# Shaping a Minibinder for a WbqC Family Protein

The target is a WbqC family protein from a Calditrichota bacterium. All structures and outcomes described here come from computation, and none from experiment.

Target sequence: MPKTLAAALPEYLPTLPFFKKMQIADVFLLADDVMFSRQSPVQRCRIRTADGELWLSVPVLQKQRGRQNIGDVIIDETRNWRQKHWRNLRHSYQFSAYFDFFADEFSAMYDDCWQHLLEVNIASIETLCKCLQLRPEMVRASAIAIPETGSASERIAELTIACGCDVYLASPGDRRFLDETAFKKRGIQLQYLQDSGSGENWYSAVDALFQKGPVALR

Starting binder, 64 residues in three helices: MSDDERDALYQELESRADFFLSYGAKEDVVRETVREFVREHVDDDDDEELRRAAERVFDLLRRR

Computed backbone of the complex, before any changes:
């Protein structure tokens, strides 16, 4: 049986396509060795409001040098961000059909204390996995050694091999960055997620979860 | 395309660019790929959207 790898940045309360890839994959790789970028999905997510949308942004300490890997980012716990984020989630979704079903899971998540942004993001991913009834095998890219040379496609194909997989499942938007020849040369099949849901993909998966429940992925 | 839908596409494109740059994609290839993507999704009369997308990619590249 061919095994499928999918990968993503370890994002904060990710959107639905993140979990749709995870649903299909046999191994899901969290790219924690990627450089941290401010205002990226690693730091923030979007939720729905009556007037449009709201960003939930996790405050982080700035490194003096300005560059650091996602795995090294430290949360600024001098900011009361956990209470603020939970309050905003309640305000936006308290009357949604499934909010009460899952509220305790997210309340418990925001009661925890963390030092690293990666810990928050993994907690947010695991909480959503639980609510969406997913049990993925997740691995961290920092735990896997691959050659540092070659094109992006060559390195991703090597990563697929190192994870013991035969198929790499990409998002549709990855198509312009990928060279199928690099995968074929290594015996790796390149596949793309089939997903046409546009409006739902704008928000964190919490939006679909609270409105539709566990079937949000269907 | 609404402004919300356009911003969603640009945010997703920025996240993808960051991922691929970290795995060895060359900056000029990523920059050109972003420009081609934006051209396909905005009118030529909407040069501001192309400039905004390019600025976001340039900001990402400076952080590397």
């Amino acid at each position: 049986m061919p095994k499928t790898l999918a990968a993503a940045l370890p994002e904060y309360l990710p959107t639905l396509p993140f979990f749709k890839k995870m649903q299909i994959a046999d191994v899901f790789l969290l790219a924690d060795d990627v450089m941290f970028s401010r205002q990226s999905p690693v730091q923030r997510c979007r939720i729905r409001t009556a007037d449009g949308e709201l960003w939930l942004s996790v405050p982080v300490l700035q490194k003096q040098r300005g560059r650091q890997n996602i795995g090294d980012v430290i949360i600024d716990e001098t900011r009361n961000w956990r209470q603020k984020h939970w309050r905003n989630l309640r305000h936006s979704y308290q009357f949604s059909a499934y909010f009460d079903f899952f509220a305790d899971e997210f309340s418990a998540m925001y009661d925890d204390c963390w030092q690293h942004l990666l810990e928050v993001n993994i907690a947010s991913i695991e909480t959503l996995c639980k609510c969406l009834q997913l049990r993925p095998e997740m691995v961290r890219a920092s735990a896997i050694a691959i050659p540092e040379t070659g094109s992006a496609s060559e390195r991703i194909a090597e990563l697929t091999i190192a994870c013991g997989c035969d198929v790499y499942l990409a998002s549709p938007g990855d198509r312009r960055f990928l060279d199928e020849t690099a995968f074929k040369k290594r015996g790796i099949q390149l596949q793309y997620l089939q997903d046409s849901g546009s409006g739902e993909n704008w928000y964190s998966a919490v939006d679909a979860l609270f409105q539709k429940g566990p079937v949000a992925l269907r | 395309m609404s402004d919300d839908e356009r911003d969603a596409l640009y945010q997703e494109l920025e996240s993808r660019a960051d991922f691929f740059l970290s795995y060895g994609a060359k900056e000029d290839v990523v920059r050109e790929t972003v420009r081609e993507f934006v051209r396909e999704h905005v009118d030529d009369d909407d040069d501001e959207e192309l400039r905004r997308a390019a600025e976001r990619v340039f900001d990402l590249l400076r952080r590397r």

The target's site has a hydrophobic patch that includes Leu9, Ile156, Leu159 and Phe177. Around it lie the loop from Asp33 to Pro41, the basic side chains of Arg44, Arg46 and Arg176, and Trp202. The binder lays helix 1 across this surface, with helix 2 alongside.

Each variant is made from, and compared with, the best design so far, called the parent sequence.

## The middle of helix 1

What does D18N do beside the target's loop?

Prediction: It ranks far higher and becomes the parent sequence. The binder's Asp18 only grazes target Val34, Met35 and Ser37, whereas Asn18 hydrogen-bonds to the Met35 backbone. An amide can donate a hydrogen bond and a charged carboxylate cannot, which probably explains the gain.

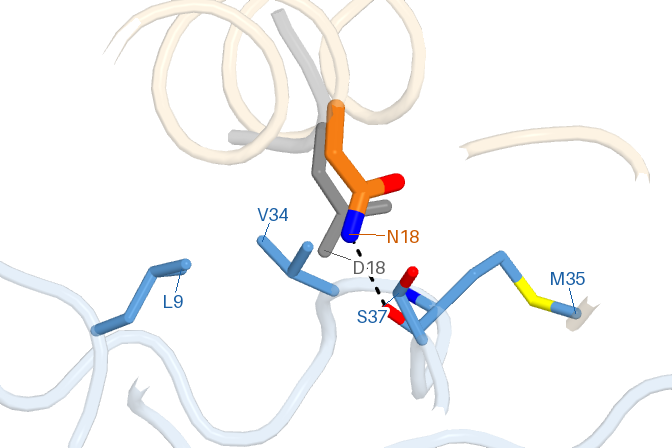
D18N, with the old side chain in gray, the new one in orange, and target residues including Val34, Met35 and Ser37 in blue. Throughout, dashed lines are the polar contacts of just the one model drawn; some don't hold up in repeat predictions, and the text doesn't count them.

How does Q11E fare, two turns back along the helix?

Prediction: The edit is expected to boost binding and is carried forward. Binder Gln11 makes only glancing contact, but Glu11 forms salt bridges with target Arg44 and Arg46 and rests against Trp55. The two side chains are similar in size, so charge complementarity is the likely cause.

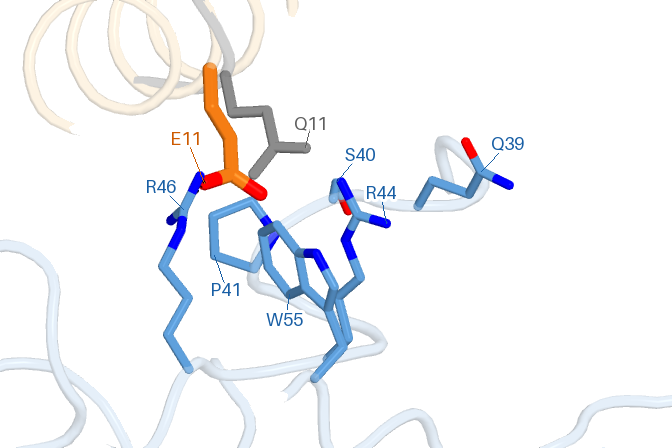
Q11E with target Arg44, Arg46 and Trp55.

## The tail and the polar side of helix 1

What follows when R64E reverses the charge of the binder's terminal side chain?

Prediction: The rank holds about level, so the parent sequence stays. Arg64 lies against target Arg67 and hydrogen-bonds to it through its own backbone, while Glu64 merely skims Lys63 and Gly66. The original contact seems to contribute little.

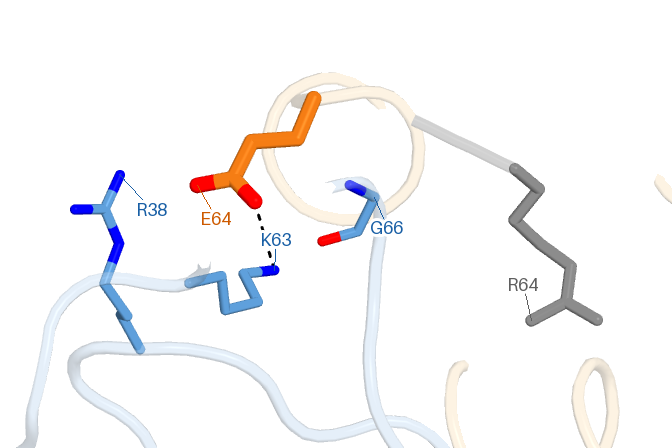
R64E near target Arg38, Lys63 and Gly66, with the old binder overlaid on the new pose.

Does lengthening an acid early in helix 1 with D7E matter?

Prediction: It makes no appreciable difference and is not adopted here. Despite its extra reach, binder Glu7 only brushes target Arg46, just as Asp7 does.

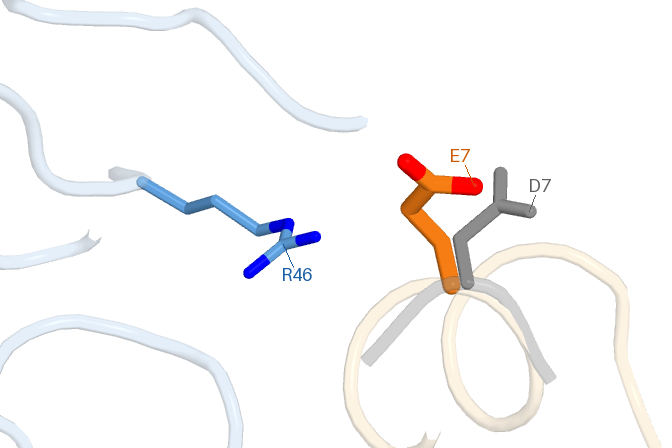
D7E beside target Arg46.

What about E14Q, which neutralizes an acid on the same helix?

Prediction: The variant roughly ties with the parent sequence and is set aside. Binder Glu14 has no lasting partner, and Gln14 gains a hydrogen bond to target Ser37. A bond at the rim may do little more than replace one to water.

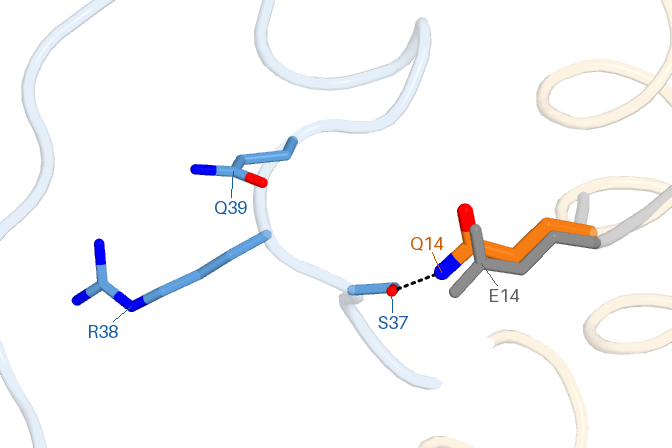
E14Q with target Ser37, Arg38 and Gln39.

How does the tail respond to R63E?

Prediction: Modelled binding is essentially unchanged, and Arg63 stays. Both versions of this binder residue hydrogen-bond to target Arg67 through their backbone, which plausibly makes the side chain's charge unimportant.

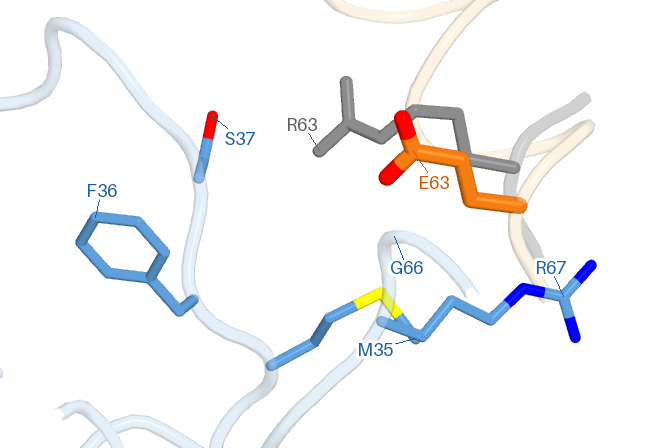
R63E with target Met35, Ser37 and Arg67.

## The hydrophobic patch and its surroundings

What happens when F20I trades a ring on helix 1 for a branched side chain?

Prediction: It ranks far lower and is discarded. Binder Phe20 nestles among target Ile156, Asp174, Phe177 and Leu178, while Ile20 reaches only Ala152 and Phe177. Other contacts shift too, and binder Glu11 loses its salt bridge to Arg44. Hydrophobicity alone appears insufficient without the ring's breadth.

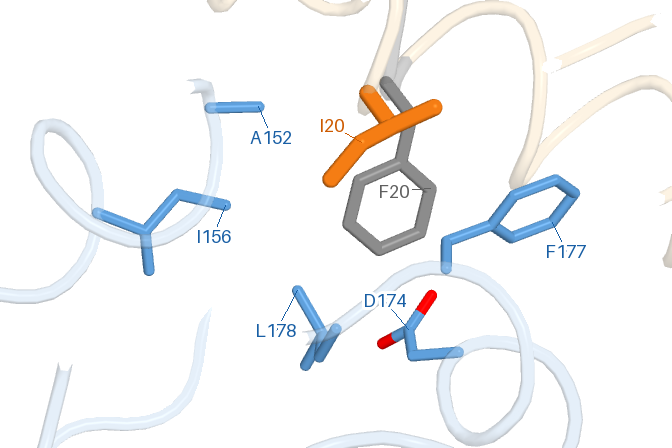
F20I among target Ala152, Ile156, Phe177 and Leu178.

Back at the tail, what does the charge-preserving R64K do?

Prediction: The rank scarcely moves, and the parent sequence is retained. Binder Lys64 finds no stable partner, and neighboring Arg63 also loses its backbone bond to target Arg67. These tail contacts again look dispensable.

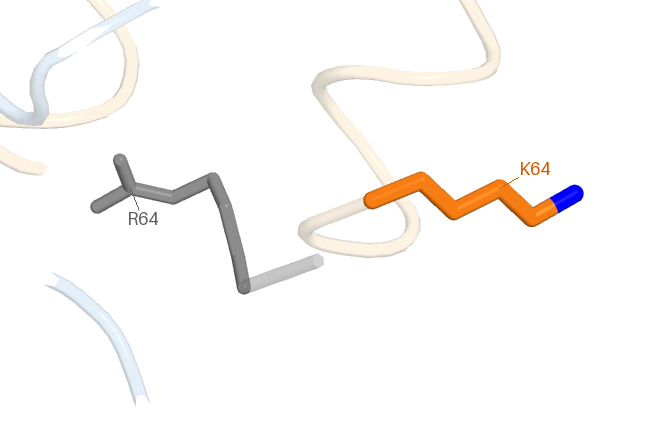
R64K with the old binder overlaid on the new pose and no target residue near enough to draw.

How does E11K/F20K/Y23R/R63K compare?

Prediction: This combination is predicted to diminish binding sharply and is dropped. It cannot be placed reliably on the target, so its contacts are unknown. In the parent sequence, Glu11 pairs with target arginines, Phe20 and Tyr23 cover hydrophobic surface, and Arg63 bonds through its backbone. Charge repulsion and the cost of burying charges could both contribute, but no single edit can be blamed.

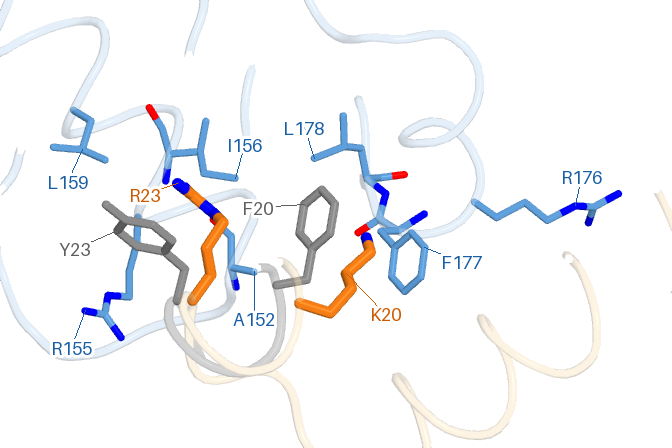
Y23R and F20K overlaid on the parent sequence's pose, near target Arg155, Ile156, Leu159 and Phe177.

What if R64Q leaves the terminal side chain uncharged?

Prediction: It ranks about even and is not kept. Binder Gln64 sits at the fringe of target Met35 and Arg67, without arginine's closer contact. Acidic, basic and neutral replacements have now behaved alike at this position.

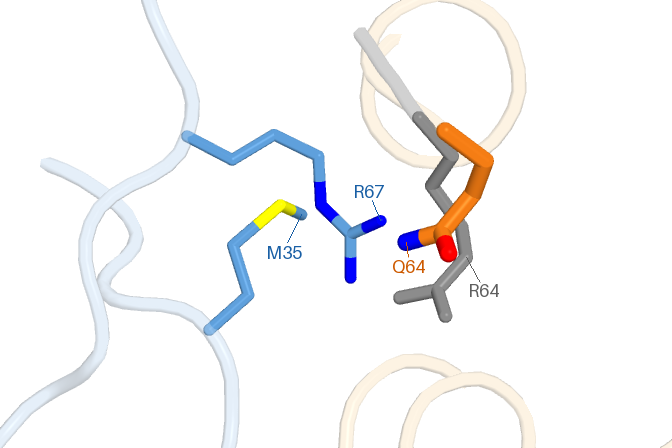
R64Q with target Met35 and Arg67.

What is the effect of Y23D, at the end of helix 1?

Prediction: The variant ranks much lower, so Tyr23 stays. This binder tyrosine hydrogen-bonds to target Asp33, leans on Val34 and Leu159, and bonds to Arg155 through its backbone. With Asp23, no dependable arrangement of the complex emerges. Aspartate presumably gives up the ring's packing and may also repel Asp33.

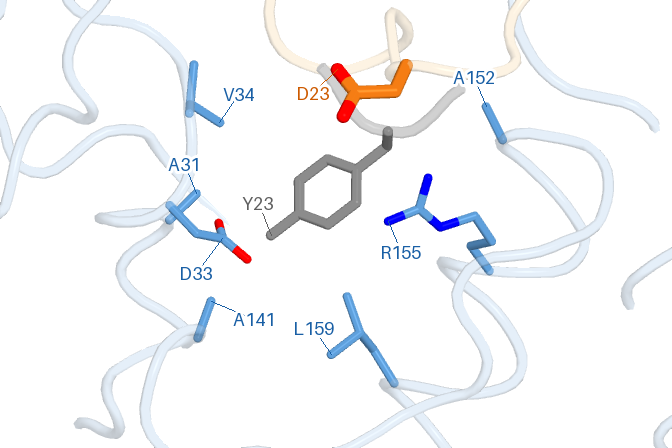
Y23D overlaid on the parent sequence's pose, near target Asp33, Val34, Arg155 and Leu159.

Where does E11R/K26R/E27D/V30I land?

Prediction: It ranks lower and is left behind. Binder Arg11 hydrogen-bonds to the backbone of target Gln39, but replaces Glu11's salt bridges with a positive charge near Arg44 and Arg46. Binder positions 26 and 27 have no persistent contact before or after, and Ile30 meets target Phe177 as Val30 does. Repulsion at position 11 is a reasonable suspect, though this variant does not isolate it.

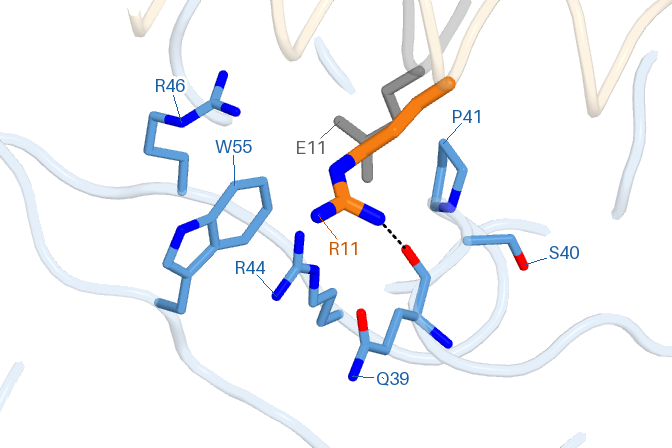
E11R with target Gln39, Arg44 and Arg46.

Does shortening an acid on helix 2 with E40D change anything?

Prediction: Computed binding stays about the same, and Glu40 remains. Either acid on the binder forms a salt bridge with target Arg176, whose long, flexible side chain can probably absorb the difference.

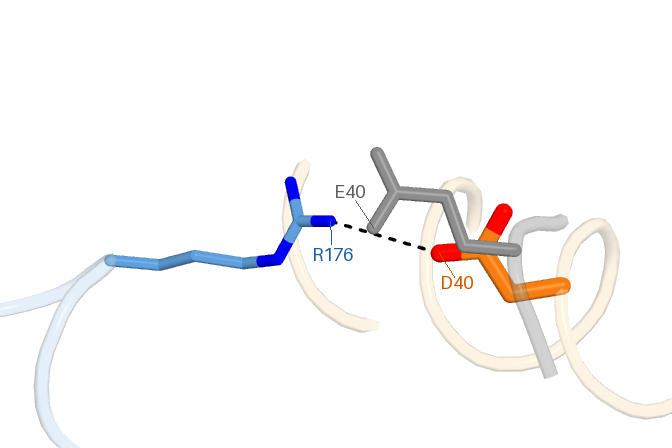
E40D beside target Arg176.

How does F20Y, which adds a hydroxyl to the ring, fare?

Prediction: It ranks alongside the parent sequence, which keeps Phe20. Binder Tyr20 preserves the contacts with target Ile156, Asp174, Phe177 and Leu178 and adds a hydrogen bond to Asp174, while binder Arg16 loses its bond to the Gly173 backbone. Together with F20I, this suggests that the ring is what counts.

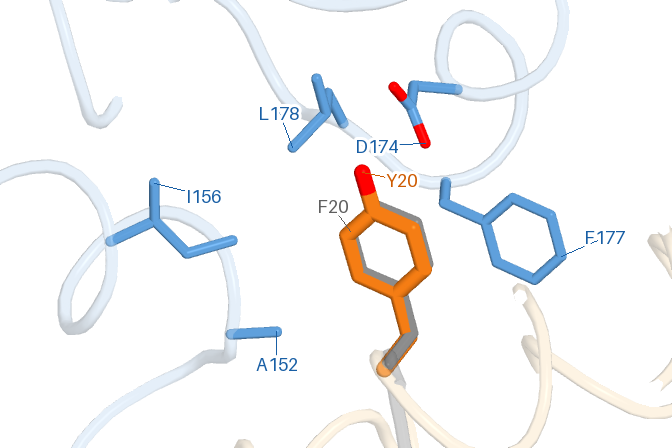
F20Y among target Ile156, Asp174, Phe177 and Leu178.

## Along the helices and the turn after helix 1

What comes of combining D7E/S15V/S22N/F37I?

Prediction: The variant ranks higher, and all four edits enter the parent sequence. Binder Glu7 now lies against target Trp202, and Val15 settles onto Leu9 and Pro41, which Ser15 hardly reaches. Asn22 keeps Ser22's contact with target Val34 but exchanges a hydrogen bond to the Met35 backbone for bonds to Asp33 and Arg67. Binder Ile37 meets Arg176 and Phe177, whereas Phe37 has no consistent contact.

The gain comes even though binder Glu11 loses its bridge to Arg44. D7E is neutral alone, and the credit here belongs to the set.

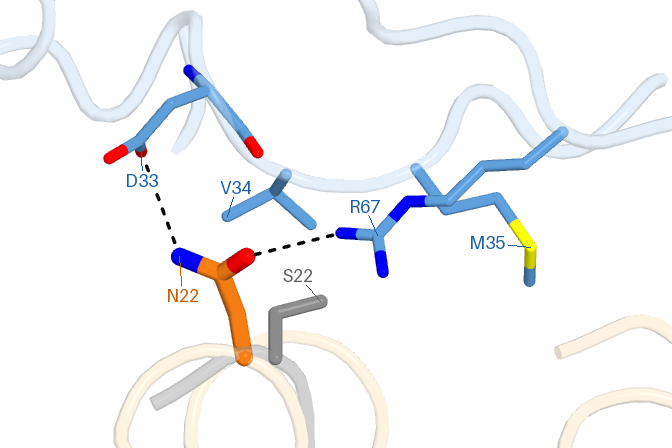
S22N with target Asp33, Val34, Met35 and Arg67.

What does G24A do in the turn after helix 1?

Prediction: It is expected to diminish binding, so Gly24 is retained. Both binder residues only skirt target Ala152 and Arg155, and the variant even gains contacts elsewhere, so the contacts do not explain the drop. The turn may favor backbone angles that glycine adopts more easily.

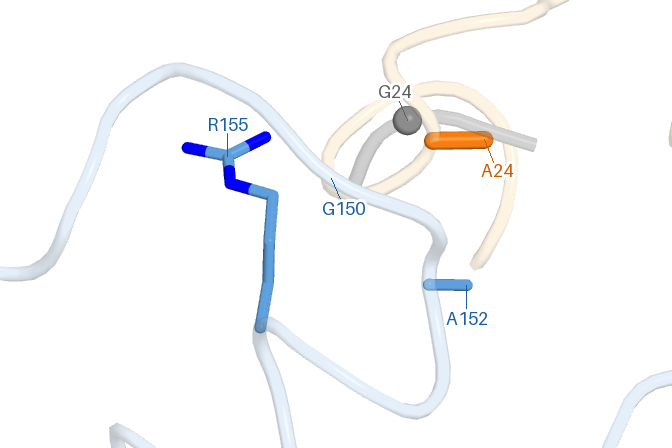
G24A near target Gly150, Ala152 and Arg155.

How does A8G/N18I/N22Y/L60H turn out?

Prediction: It ranks far lower and is not carried forward. Binder Gly8 loses most of alanine's contact with target Trp202, and Ile18 cannot make asparagine's bond to the Met35 backbone. Binder Tyr22 still engages Asp33 and Val34 but loses Arg67, while neighboring Tyr23 gives up its bond to Asp33. Binder His60 gains a hydrogen bond to Ser37, which Leu60 only brushes. The result fits the importance of Asn18 seen earlier, although the edits' shares cannot be separated.

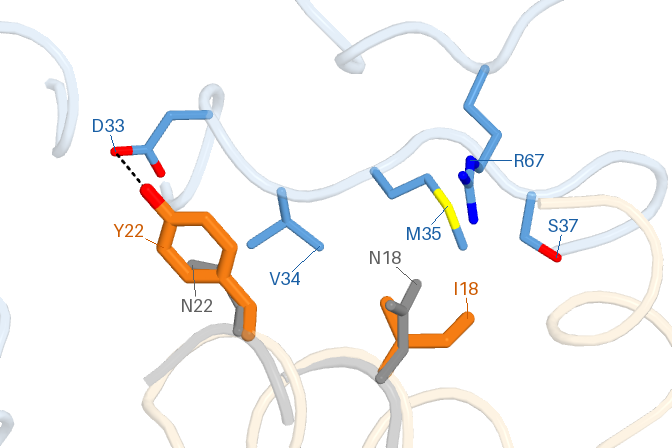
N22Y and N18I with target Asp33, Val34, Met35 and Arg67.

What happens with V34I on the binder's helix 2?

Prediction: This edit ranks higher and is kept. The binder's Val34 just grazes target Phe177, and Ile34 has no sustained target contact, so direct contact does not account for the gain. Elsewhere, binder Glu7 gains a salt bridge to Arg46, and the backbone of binder Leu60 bonds to Ser37. The larger side chain may adjust how the helices sit together.

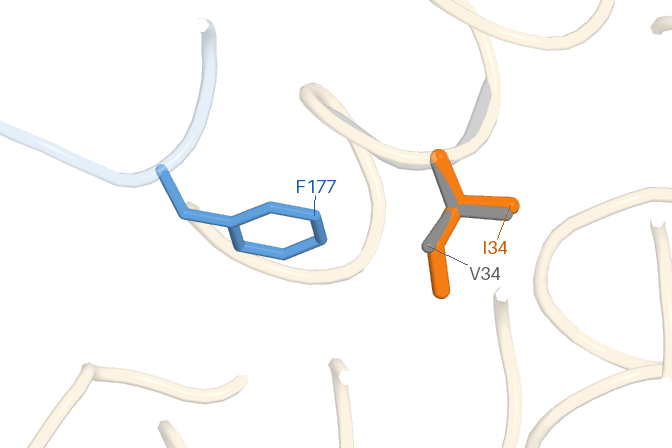
V34I near target Phe177.

## The whole interface

The V34I variant is the best design overall. It carries D7E/Q11E/S15V/D18N/S22N/V34I/F37I, ranks far higher than the start, and has a confidently predicted interface.

Final sequence: MSDDEREALYEELEVRANFFLNYGAKEDVVRETIREIVREHVDDDDDEELRRAAERVFDLLRRR

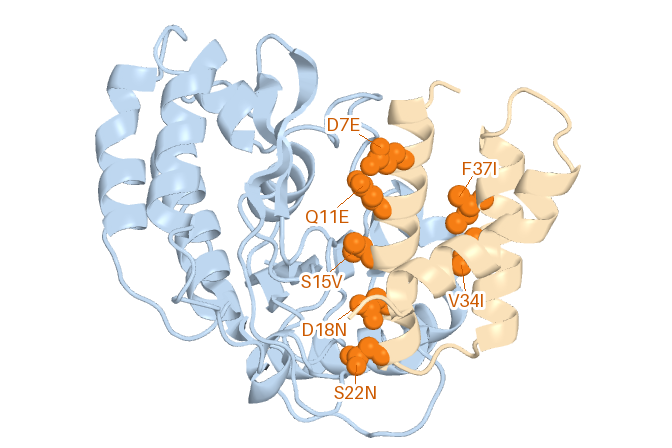
The final complex, with the target in pale blue, the binder in pale orange, and side chains that differ from the start as orange spheres.

Against this target, the predictions favor an aromatic cluster on the binder's helix 1: phenylalanine or tyrosine at position 20, and Tyr23, which combines packing with a bond to target Asp33. Binder Phe19 also lies on the hydrophobic patch, though no variant tests it. Beside this cluster, they favor Asn18 to bond with the target's Met35 backbone, and an acid at position 11 facing Arg44 and Arg46.

Glu7, Val15, Asn22 and Ile37 are favored as a group, while Gly24 and Ile34 may help by shaping the binder itself. Positions 14, 40, 63 and 64 tolerate the single edits tried, without benefit.

The predictions argue against isoleucine at binder position 20, aspartate at 23 and alanine at 24. Less directly, through combined edits, they also warn against positive charge at position 11 or in the aromatic cluster, and against losing the hydrogen-bond donor at 18.